Mutating an antibody Fv against a Flavobacterium DUF4168 domain-containing protein

Target, a DUF4168 domain-containing protein from Flavobacterium: MKKLLQILLFVLAFTMGANAQEKRELTPAEKAKQNVLELSKAIDTNGDDQFFVNMNNLFLAKHEALSREGITEAEKNEIYRNIDMKMRATFSENQIKQIQQQPGLYDRLIKN

Starting Fv, with VH and VL each numbered sequentially: VH: QVQLQESGPGLVAPSQSLSITCTVSGFSLTSYDVNWVRQPPGKGLEWLGMITPVGLTAYNSALKSRLSISKDNSKSQVFLKMNSLHTDDTARYYCARQNFTELDYWGQGTTVTVSS VL: DIVLTQSPASLSASVGETVTITCRASGNIIGDLAWYQQKQGKSPQLLVYYTDNLADGVPSRFSGSGSGTQYSLKINSLQPDDFGSYYCQHEDVRTITFGGGTKLEIK

Backbone model:
């Protein structure tokens, strides 16, 4: 018999993944849109729509690079560093703090 | 267990202001966007605006000059204010939680009639 | 701003039939489209998000599809409980747009 407590902890962790049940892999373009949408909810750009086009291009390049077959952890880490540097050059210190106020958001924008 | 409930004035005179409160439970306003949507009698859904976890807002561009959305995280409440009411603002007003791009939980809505 | 055009505006069908409702976007929305069902007198309920993901508790006879500017909701083997209105929706940088709706009536 499966122990209820162990099953509940396993099911909670598994349910978080299993609720995504056989969903198709998102394309780099779809992933980039998701990054832009999340970013747009954390910072105010005073209606500068070109800003989000530029950020979409950055996130698209990230996801295309990360999707390469056989990519190594060292290559991934270099991509993450490049994205981090670009974001810090693009956003004010206050805007970075706004992004960081959302749990896990900065990390997702860099790595996912 | 996630719930949203709207509370509004029912009947309001033209030119006055509308205030509606959305009280939420089962989730934190610091984790989810909340949106306002209205539906005039017999018509479709019209998005009004939203507020993010950090308090940024966006509004339907046609209504922006008359709308204000705010919240009180500690009370689990989101507020909609609309100024300069017209009879065309008669509608059922909903608040809805946004997960990612989708509105996954909706309140029951509250009917507001603008009439003299 | 993106405009969503639903068709048909109304549709009559019998229990057991298969129906398809379409939503056309004025520009590429990159899969960001959801579908809602609203029964008369009730709040809208999420059916499908991000093109083809069924919301929890939605029967598998519902399915979403599409890409680019053209999206569809298909309902296989219509049940009496499926009659009502259907709306598509997308989000573009904190702004939400709904389609005009499709009323599905029993024949």
């Amino acid at each position: 018999m499966k122990k209820l407590l162990q099953i509940l902890l396993f099911v909670l962790a598994f349910t978080m993944g299993a609720n995504a049940q056989e969903k198709r892999e998102l394309t780099p373009a779809e992933k980039a849109k998701q990054n832009v949408l999340e970013l747009s909810k954390a910072i105010d750009t005073n209606g500068d729509d070109q800003f989000f086009v530029n950020m979409n291009n950055l996130f698209l390049a990230k996801h295309e690079a990360l999707s390469r077959e056989g990519i190594t952890e060292a290559e991934k880490n270099e991509i993450y560093r490049n994205i981090d540097m670009k974001m810090r050059a693009t956003f004010s210190e206050n805007q970075i703090k706004q992004i960081q106020q959302q749990p896990g958001l900065y990390d997702r924008l860099i790595k996912n | 267990q996630v719930q949203l409930q709207e509370s509004g004035p029912g009947l309001v005179a033209p030119s006055q202001s509308l205030s509606i409160t959305c009280t939420v439970s089962g989730f934190s306003l610091t984790s989810y966007d909340v949106n306002w949507v209205r539906q005039p009698p017999g018509k479709g859904l019209e998005w009004l605006g939203m507020i993010t976890p950090v308090g940024l807002t966006a509004y339907n561009s046609a209504l922006k000059s008359r709308l204000s959305i705010s919240k009180d995280n500690s009370k689990s409440q989101v507020f909609l204010k609309m100024n300069s009411l017209h009879t065309d603002d008669t509608a059922r007003y909903y608040c809805a939680r946004q997960n990612f791009t989708e509105l996954d939980y909706w309140g029951q809505g509250t009917t507001v009639t603008v009439s003299s | 701003d993106i405009v969503l055009t639903q068709s048909p505006a109304s549709l009559s069908a019998s229990v057991g039939e298969t129906v398809t409702i379409t939503c056309r976007a004025s520009g590429n929305i990159i899969g960001d489209l959801a579908w809602y069902q609203q029964k008369q007198g009730k709040s809208p309920q999420l059916l499908v998000y991000y093109t083809d993901n069924l919301a929890d508790g939605v029967p598998s006879r519902f399915s979403g599809s599409g890409s680019g500017t053209q999206y569809s909701l298909k309902i296989n083997s219509l049940q009496p409980d499926d009659f009502g209105s259907y709306y598509c929706q997308h989000e573009d940088v904190r702004t939400i747009t709904f389609g005009g709706g499709t009323k599905l009536e029993i024949k």

Every structure and outcome here comes from a computed prediction, and none has been measured in an assay.

Design 1 is VL D32V/V93I. Benchmarked against the starting Fv, the first template, it ranks lower for predicted binding. In the template, VL Asp32 forms a salt bridge with target Lys33 and VL Val93 rests against target Phe52. The variant cannot be placed reliably. Losing the charge pair is a plausible cost, though the larger Ile may also contribute.

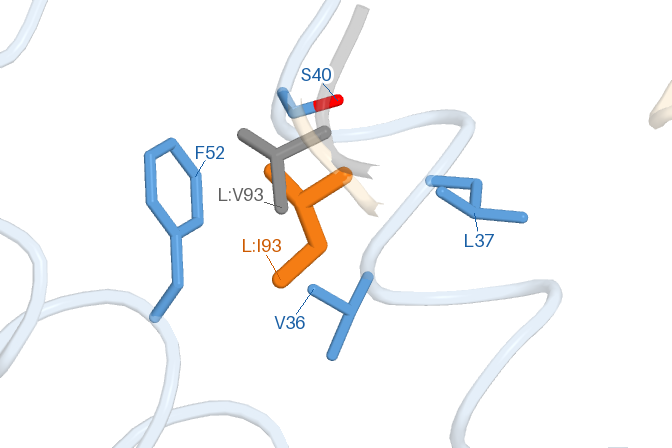
VL V93I near target Val36, Leu37, Ser40 and Phe52, with the old side chain gray, the new one orange and target residues blue. Here and below, any dashes link polar atoms that lie close in one sampled model; the description keeps to bonds found in a majority of the models.

Design 2, VH L56A with VL Y49I, looks like a worse binder than the template in the prediction. VH Leu56 covers target Ala42, Ile43 and Asp44, while the framework residue VL Tyr49 hydrogen bonds to target Lys23. No dependable pose emerges. Ala offers less surface and Ile has no hydroxyl, so either mutation could be responsible.

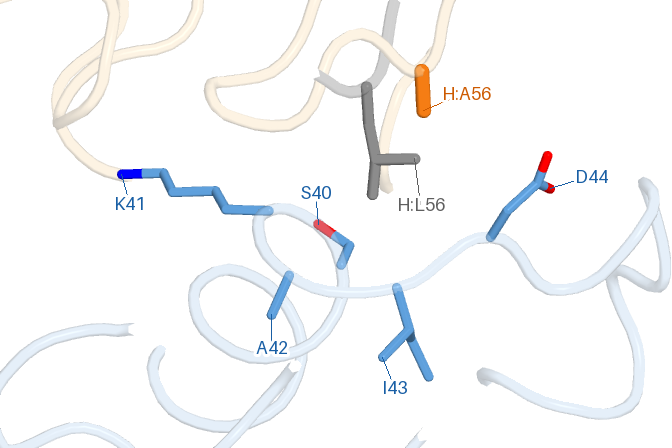
VH L56A beside target residues Ser40 to Asp44.

Design 3 is VH T101R with VL I29K, and its predicted effect is strongly unfavorable for binding. In the template, VH Thr101 grazes target Leu37 and the backbone of VL Ile29 hydrogen bonds to target Lys33. The variant's placement is uncertain, but added positive charge may be poorly tolerated near that lysine.

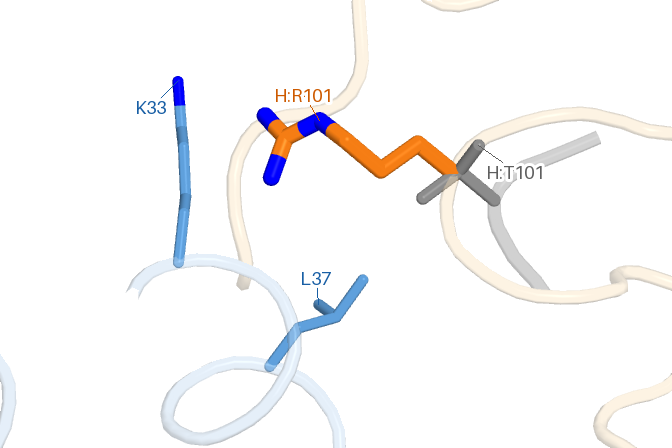
VH T101R with target Lys33 and Leu37.

Design 4, the binder with VH V54N/F100Y, is predicted to outbind the template. VH Val54, in CDR-H2, only brushes target Lys41, Ala42 and Gln102. Asn hydrogen bonds to the target backbone at Ala42 and Gln98, and both bonds to and lies against Gln102. VH Tyr100 keeps the contacts Phe made with target Gln34, Glu38 and Lys41. Elsewhere, VL Asp52 gains packing against target Arg24 and VL Ile30 loses it against target Lys33. The new amide, meeting polar partners, seems the likelier source of the gain, although it is not tested alone. This becomes the template.

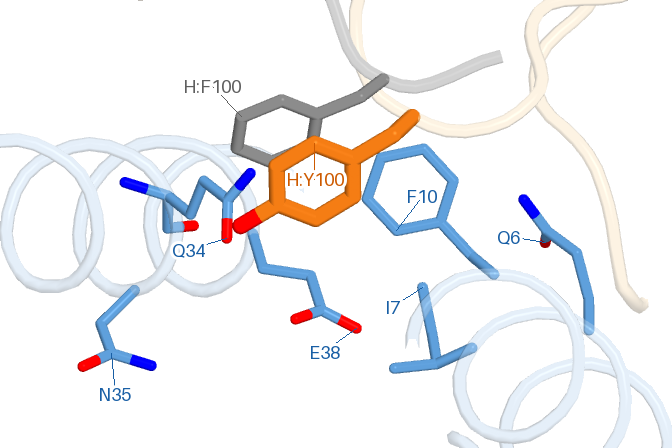
VH F100Y with target residues including Gln34, Asn35 and Glu38.

Design 5 is VH T52A/Q98S. Set against the template, it ranks lower for computed binding. Ala at VH 52 still touches target Lys41 but loses the hydrogen bond Thr made to its backbone. VH Asn54 also lets go of target Gln98 and Gln102. VH 98 only skims target Lys41 as either Gln or Ser, so the Thr hydroxyl may be what helps seat CDR-H2.

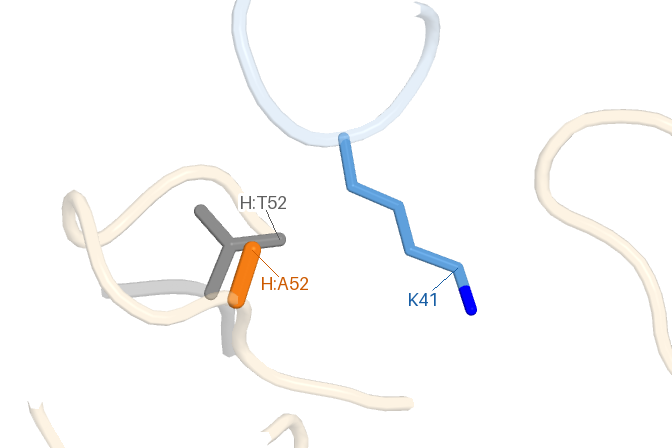
VH T52A beside target Lys41.

Design 6, VH D33V with VL I30V, looks like a better binder than the template as modelled. VH Val33 stays against target Lys41 but gives up the salt bridge Asp made. VL Val30 contacts target Ala29 and Glu30, as Ile did, and VL Glu91 gains packing against target Leu37. Since VL Glu91 also pairs with target Lys41, the VH acid may be dispensable, with Val suiting the lysine's aliphatic stem. Both mutations are carried forward.

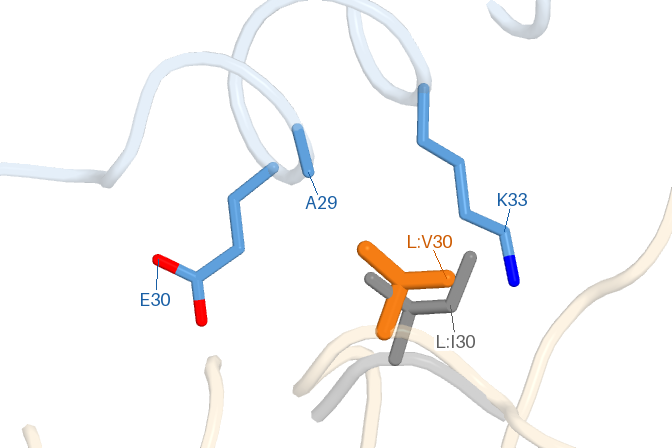
VL I30V with target Ala29, Glu30 and Lys33.

Design 7 is VL D56R/E91R, and the computed effect is very unfavorable for binding. VL Asp56 has no lasting target contact, whereas VL Glu91 engages target Lys33 through its backbone, touches Leu37 and pairs with Lys41. The variant has no trustworthy pose. Reversing the charge that faces target Lys41 is the more likely cause.

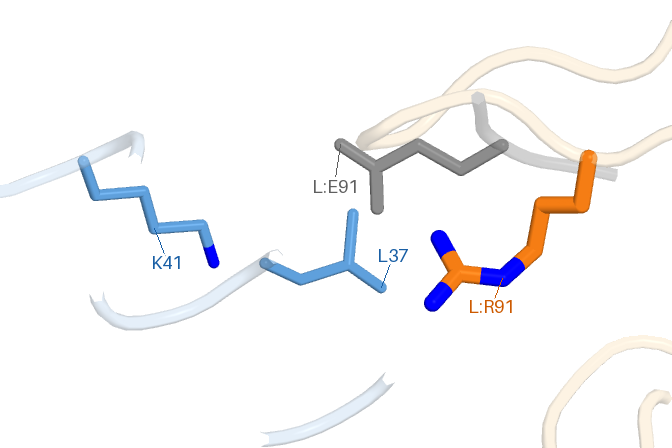
VL E91R with target Leu37 and Lys41.

Design 8, the binder with VH L56M and VL R94W, is expected to underperform the template. There, VH Leu56 lies against target Ala42 and Ile43, and VL Arg94 lightly touches target Thr45 and Phe52. The variant docks differently, with Met on target Ala89 and Trp on target Lys86 and Ala89. The new hydrophobic side chains may favor another patch, but their separate effects are unknown.

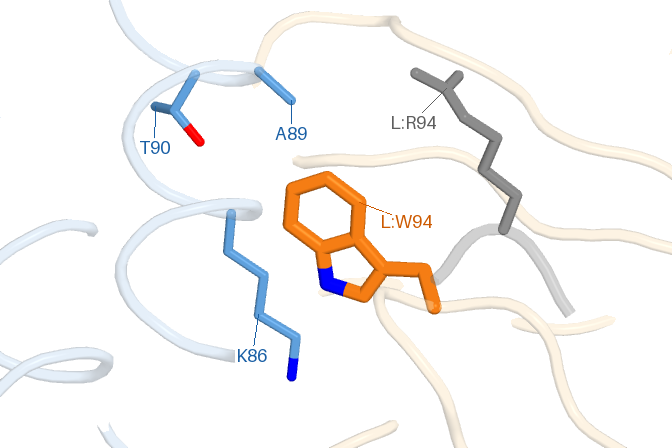
VL R94W with target Lys86, Ala89 and Thr90, the old binder laid onto the new pose.

Design 9 is VL Y50F. Benchmarked against the template, it ranks about equally for predicted binding. Phe keeps the backbone hydrogen bond to target Arg24 and the ring contacts with Leu26 and Gln34. It loses the hydrogen bond to target Gln34 and adds contact with Glu30, suggesting that the ring matters more than the hydroxyl. The template keeps Tyr.

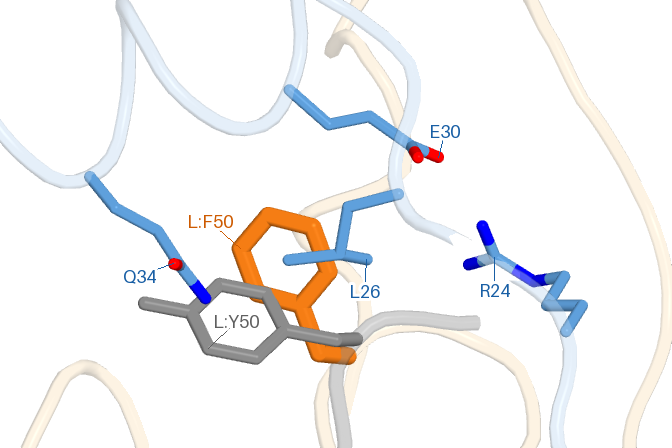
VL Y50F among target Arg24, Leu26, Glu30 and Gln34.

Design 10, VH A58G, looks in the prediction like a better binder than the template. Neither residue at this CDR-H2 position holds a target contact, so direct contacts do not explain the gain. The pose shifts, perhaps because Gly allows the backbone more freedom. The mutation joins the template.

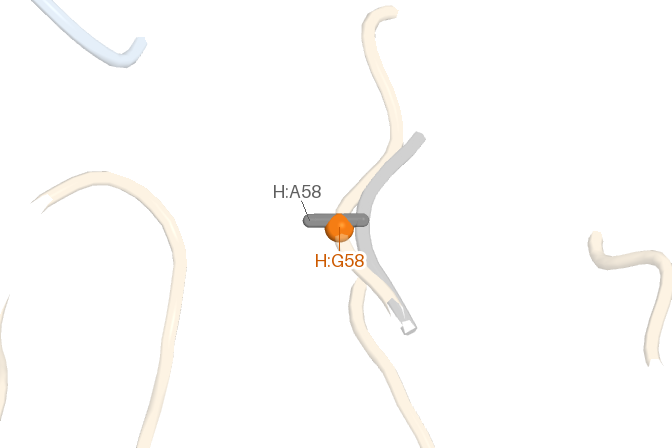
VH A58G, with no target residue close enough to be drawn.

Design 11 is VH T52Y, and its modelled effect is unfavorable for binding. Thr sits against target Lys41 and hydrogen bonds to its backbone. With Tyr, the Fv takes a different pose and the ring meets target Lys86 and Ala89. The original site probably lacks room for an aromatic side chain, which together with design 5 points to a small polar residue here.

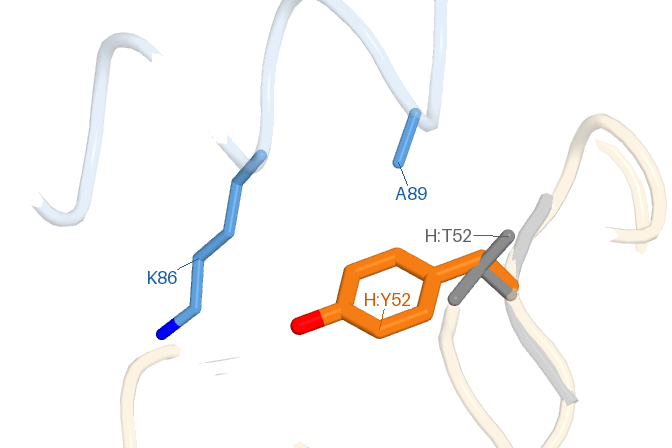
VH T52Y with target Lys86 and Ala89, the old binder laid onto the new pose.

Design 12, the binder with VH E102R and VL D32P, is predicted to outbind the template. VH 102 makes no steady target contact before or after. Pro at VL 32 gives up the packing and salt bridge with target Lys33, which also loses its hydrogen bonds to VL Ile29, His90 and Glu91. However, VL Asp92 now pairs with that lysine, and VL Asn53 hydrogen bonds to the backbone of target Arg24. The replacement salt bridge may explain why removing VL Asp32 is tolerated here, unlike in design 1, but the contacts do not settle which mutation helps. Both enter the template.

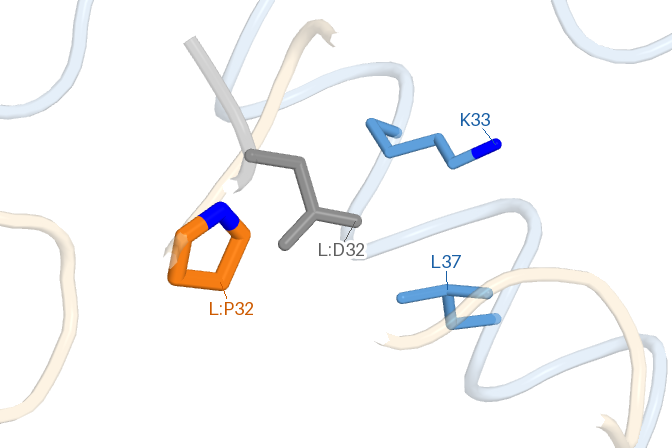
VL D32P with target Lys33 and Leu37.

Design 13 is VH Q98V with VL V30Y. Compared with the template, it ranks lower for predicted binding. VH 98 stays at the fringe of target Lys41. VL Val30 fits against target Ala29 and Glu30, whereas Tyr only skims them and Lys33, and VL Tyr50 loses its hydrogen bond to target Gln34. The ring may be too bulky to lie close to this helix.

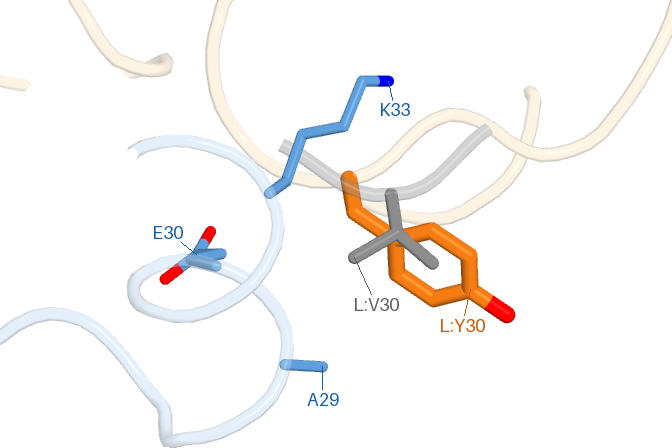
VL V30Y with target Ala29, Glu30 and Lys33.

Design 14, VL V30R/G31K, looks like a far worse binder than the template as modelled. It replaces the Val resting on target Ala29 and Glu30 and a Gly that just reaches target Lys33. No reliable complex is predicted. Long cationic side chains here could crowd the helix and repel the lysine.

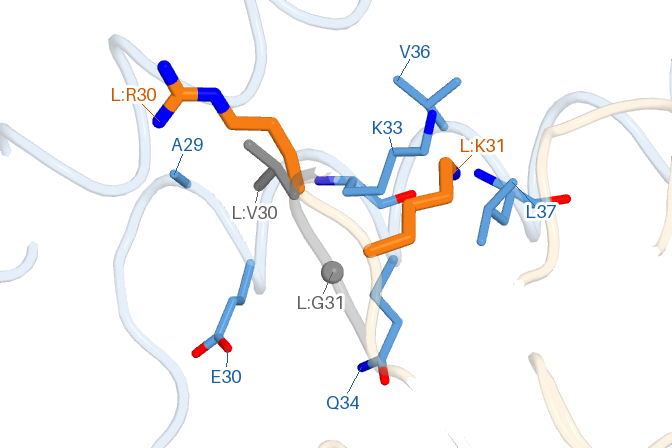
VL V30R/G31K laid onto the earlier design's pose, near target Ala29, Glu30, Lys33 and Leu37.

Design 15 is VH N54Q with VL R94Q, and the predicted effect is unfavorable for binding. VH Gln54 keeps the hydrogen bond to the target backbone at Gln98 and adds one to Gln101, but loses those to Ala42 and Gln102, merely resting on Ala42. VL Gln94 keeps the bond Arg made to the target backbone at Ser40, but loses the packing there and the bond to Ile43. Reach may matter at both sites, since Gln is longer than Asn and shorter than Arg.

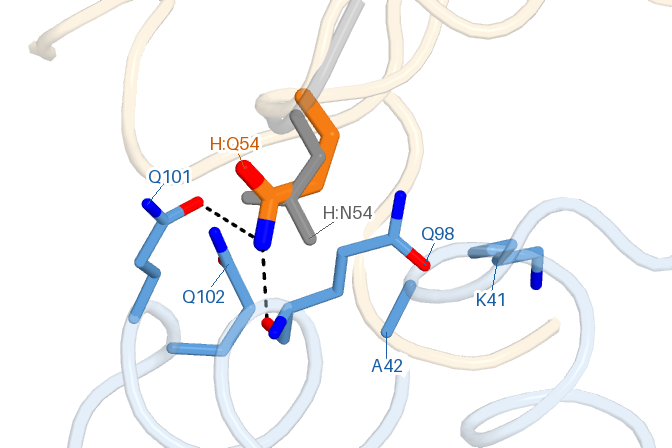
VH N54Q with target Ala42, Gln98, Gln101 and Gln102.

Design 16, the binder with VL G31R, is expected to underperform the template by a wide margin. Gly has only glancing contact with target Lys33, yet the Arg variant cannot be placed with confidence. This isolates a position also mutated in design 14. Crowding, charge repulsion or a backbone shape that needs Gly would each fit both results.

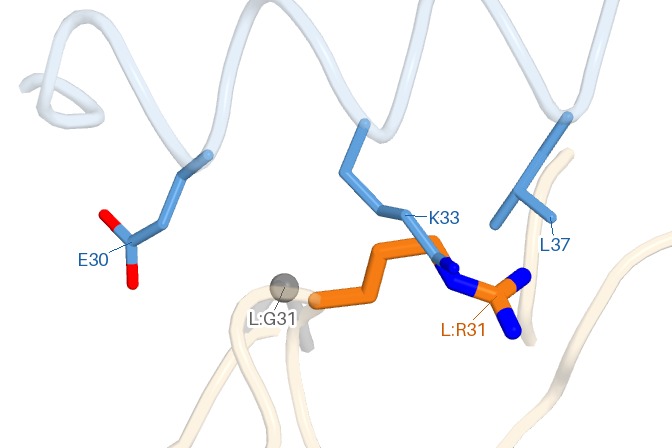
VL G31R laid onto the earlier design's pose, with target Glu30, Lys33 and Leu37.

Design 17 is VH N54M with VL V93W. Benchmarked against the template, it ranks far lower for computed binding. VH Met54 touches target Ala42, Gln98 and Gln102 without the hydrogen bonds of Asn. VL Val93 contacts target Ser40 and Phe52, while Trp spreads over target Lys33, Val36, Leu37, Asp49 and Phe52. VH Pro53 loses its packing against target Gln102, and VL Arg94 its bond to the backbone of target Ile43. The broader contact apparently cannot make up for the lost hydrogen bonds, and Trp may itself disturb the fit.

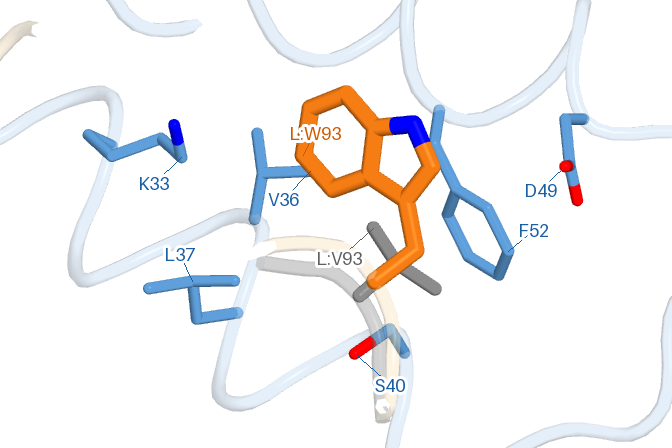
VL V93W with target Lys33, Val36, Leu37, Ser40, Asp49 and Phe52.

The best overall is design 12, which carries VH D33V/V54N/A58G/F100Y/E102R and VL I30V/D32P. It ranks far above the starting Fv for predicted binding, and its interface is modelled with confidence.

Final sequence: VH: QVQLQESGPGLVAPSQSLSITCTVSGFSLTSYVVNWVRQPPGKGLEWLGMITPNGLTGYNSALKSRLSISKDNSKSQVFLKMNSLHTDDTARYYCARQNYTRLDYWGQGTTVTVSS VL: DIVLTQSPASLSASVGETVTITCRASGNIVGPLAWYQQKQGKSPQLLVYYTDNLADGVPSRFSGSGSGTQYSLKINSLQPDDFGSYYCQHEDVRTITFGGGTKLEIK

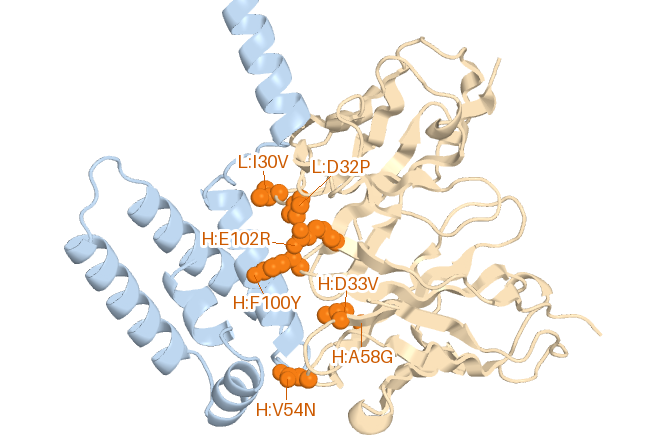
The whole final complex, with the target pale blue, the binder pale orange and side chains that differ from the start as orange spheres.

The predictions favor a binder that follows the target helix from Ala29 to Ala42 and gives its lysines acidic partners: VL Glu91 for target Lys41 and VL Asp92 for target Lys33. Compact hydrophobic side chains suit VL 30, VL 93 and VH 33, with Leu at VH 56. An aromatic ring, Phe or Tyr, fits at VH 100 and VL 50 beside target Gln34.

Around that core, they favor polar groups of suitable length. VH Thr52 and Asn54 hydrogen bond to the target backbone at the end of the helix, with the Asn also reaching target Gln98 and Gln102. VL Arg94 holds the target backbone at Ser40 and Ile43, while VL Tyr49, Asp52 and Asn53 engage the target loop at Lys23 and Arg24. Gly is preferred among the residues tried at VH 58 and VL 31.

The predictions argue against new positive charge in CDR-L1 or at VL 91 and VH 101, against large aromatics at VH 52 and VL 30, 93 and 94, and against giving up the hydrogen bonds of CDR-H2. Of these warnings, only VL G31R and VH T52Y rest on single mutations, and the rest are inferred from pairs.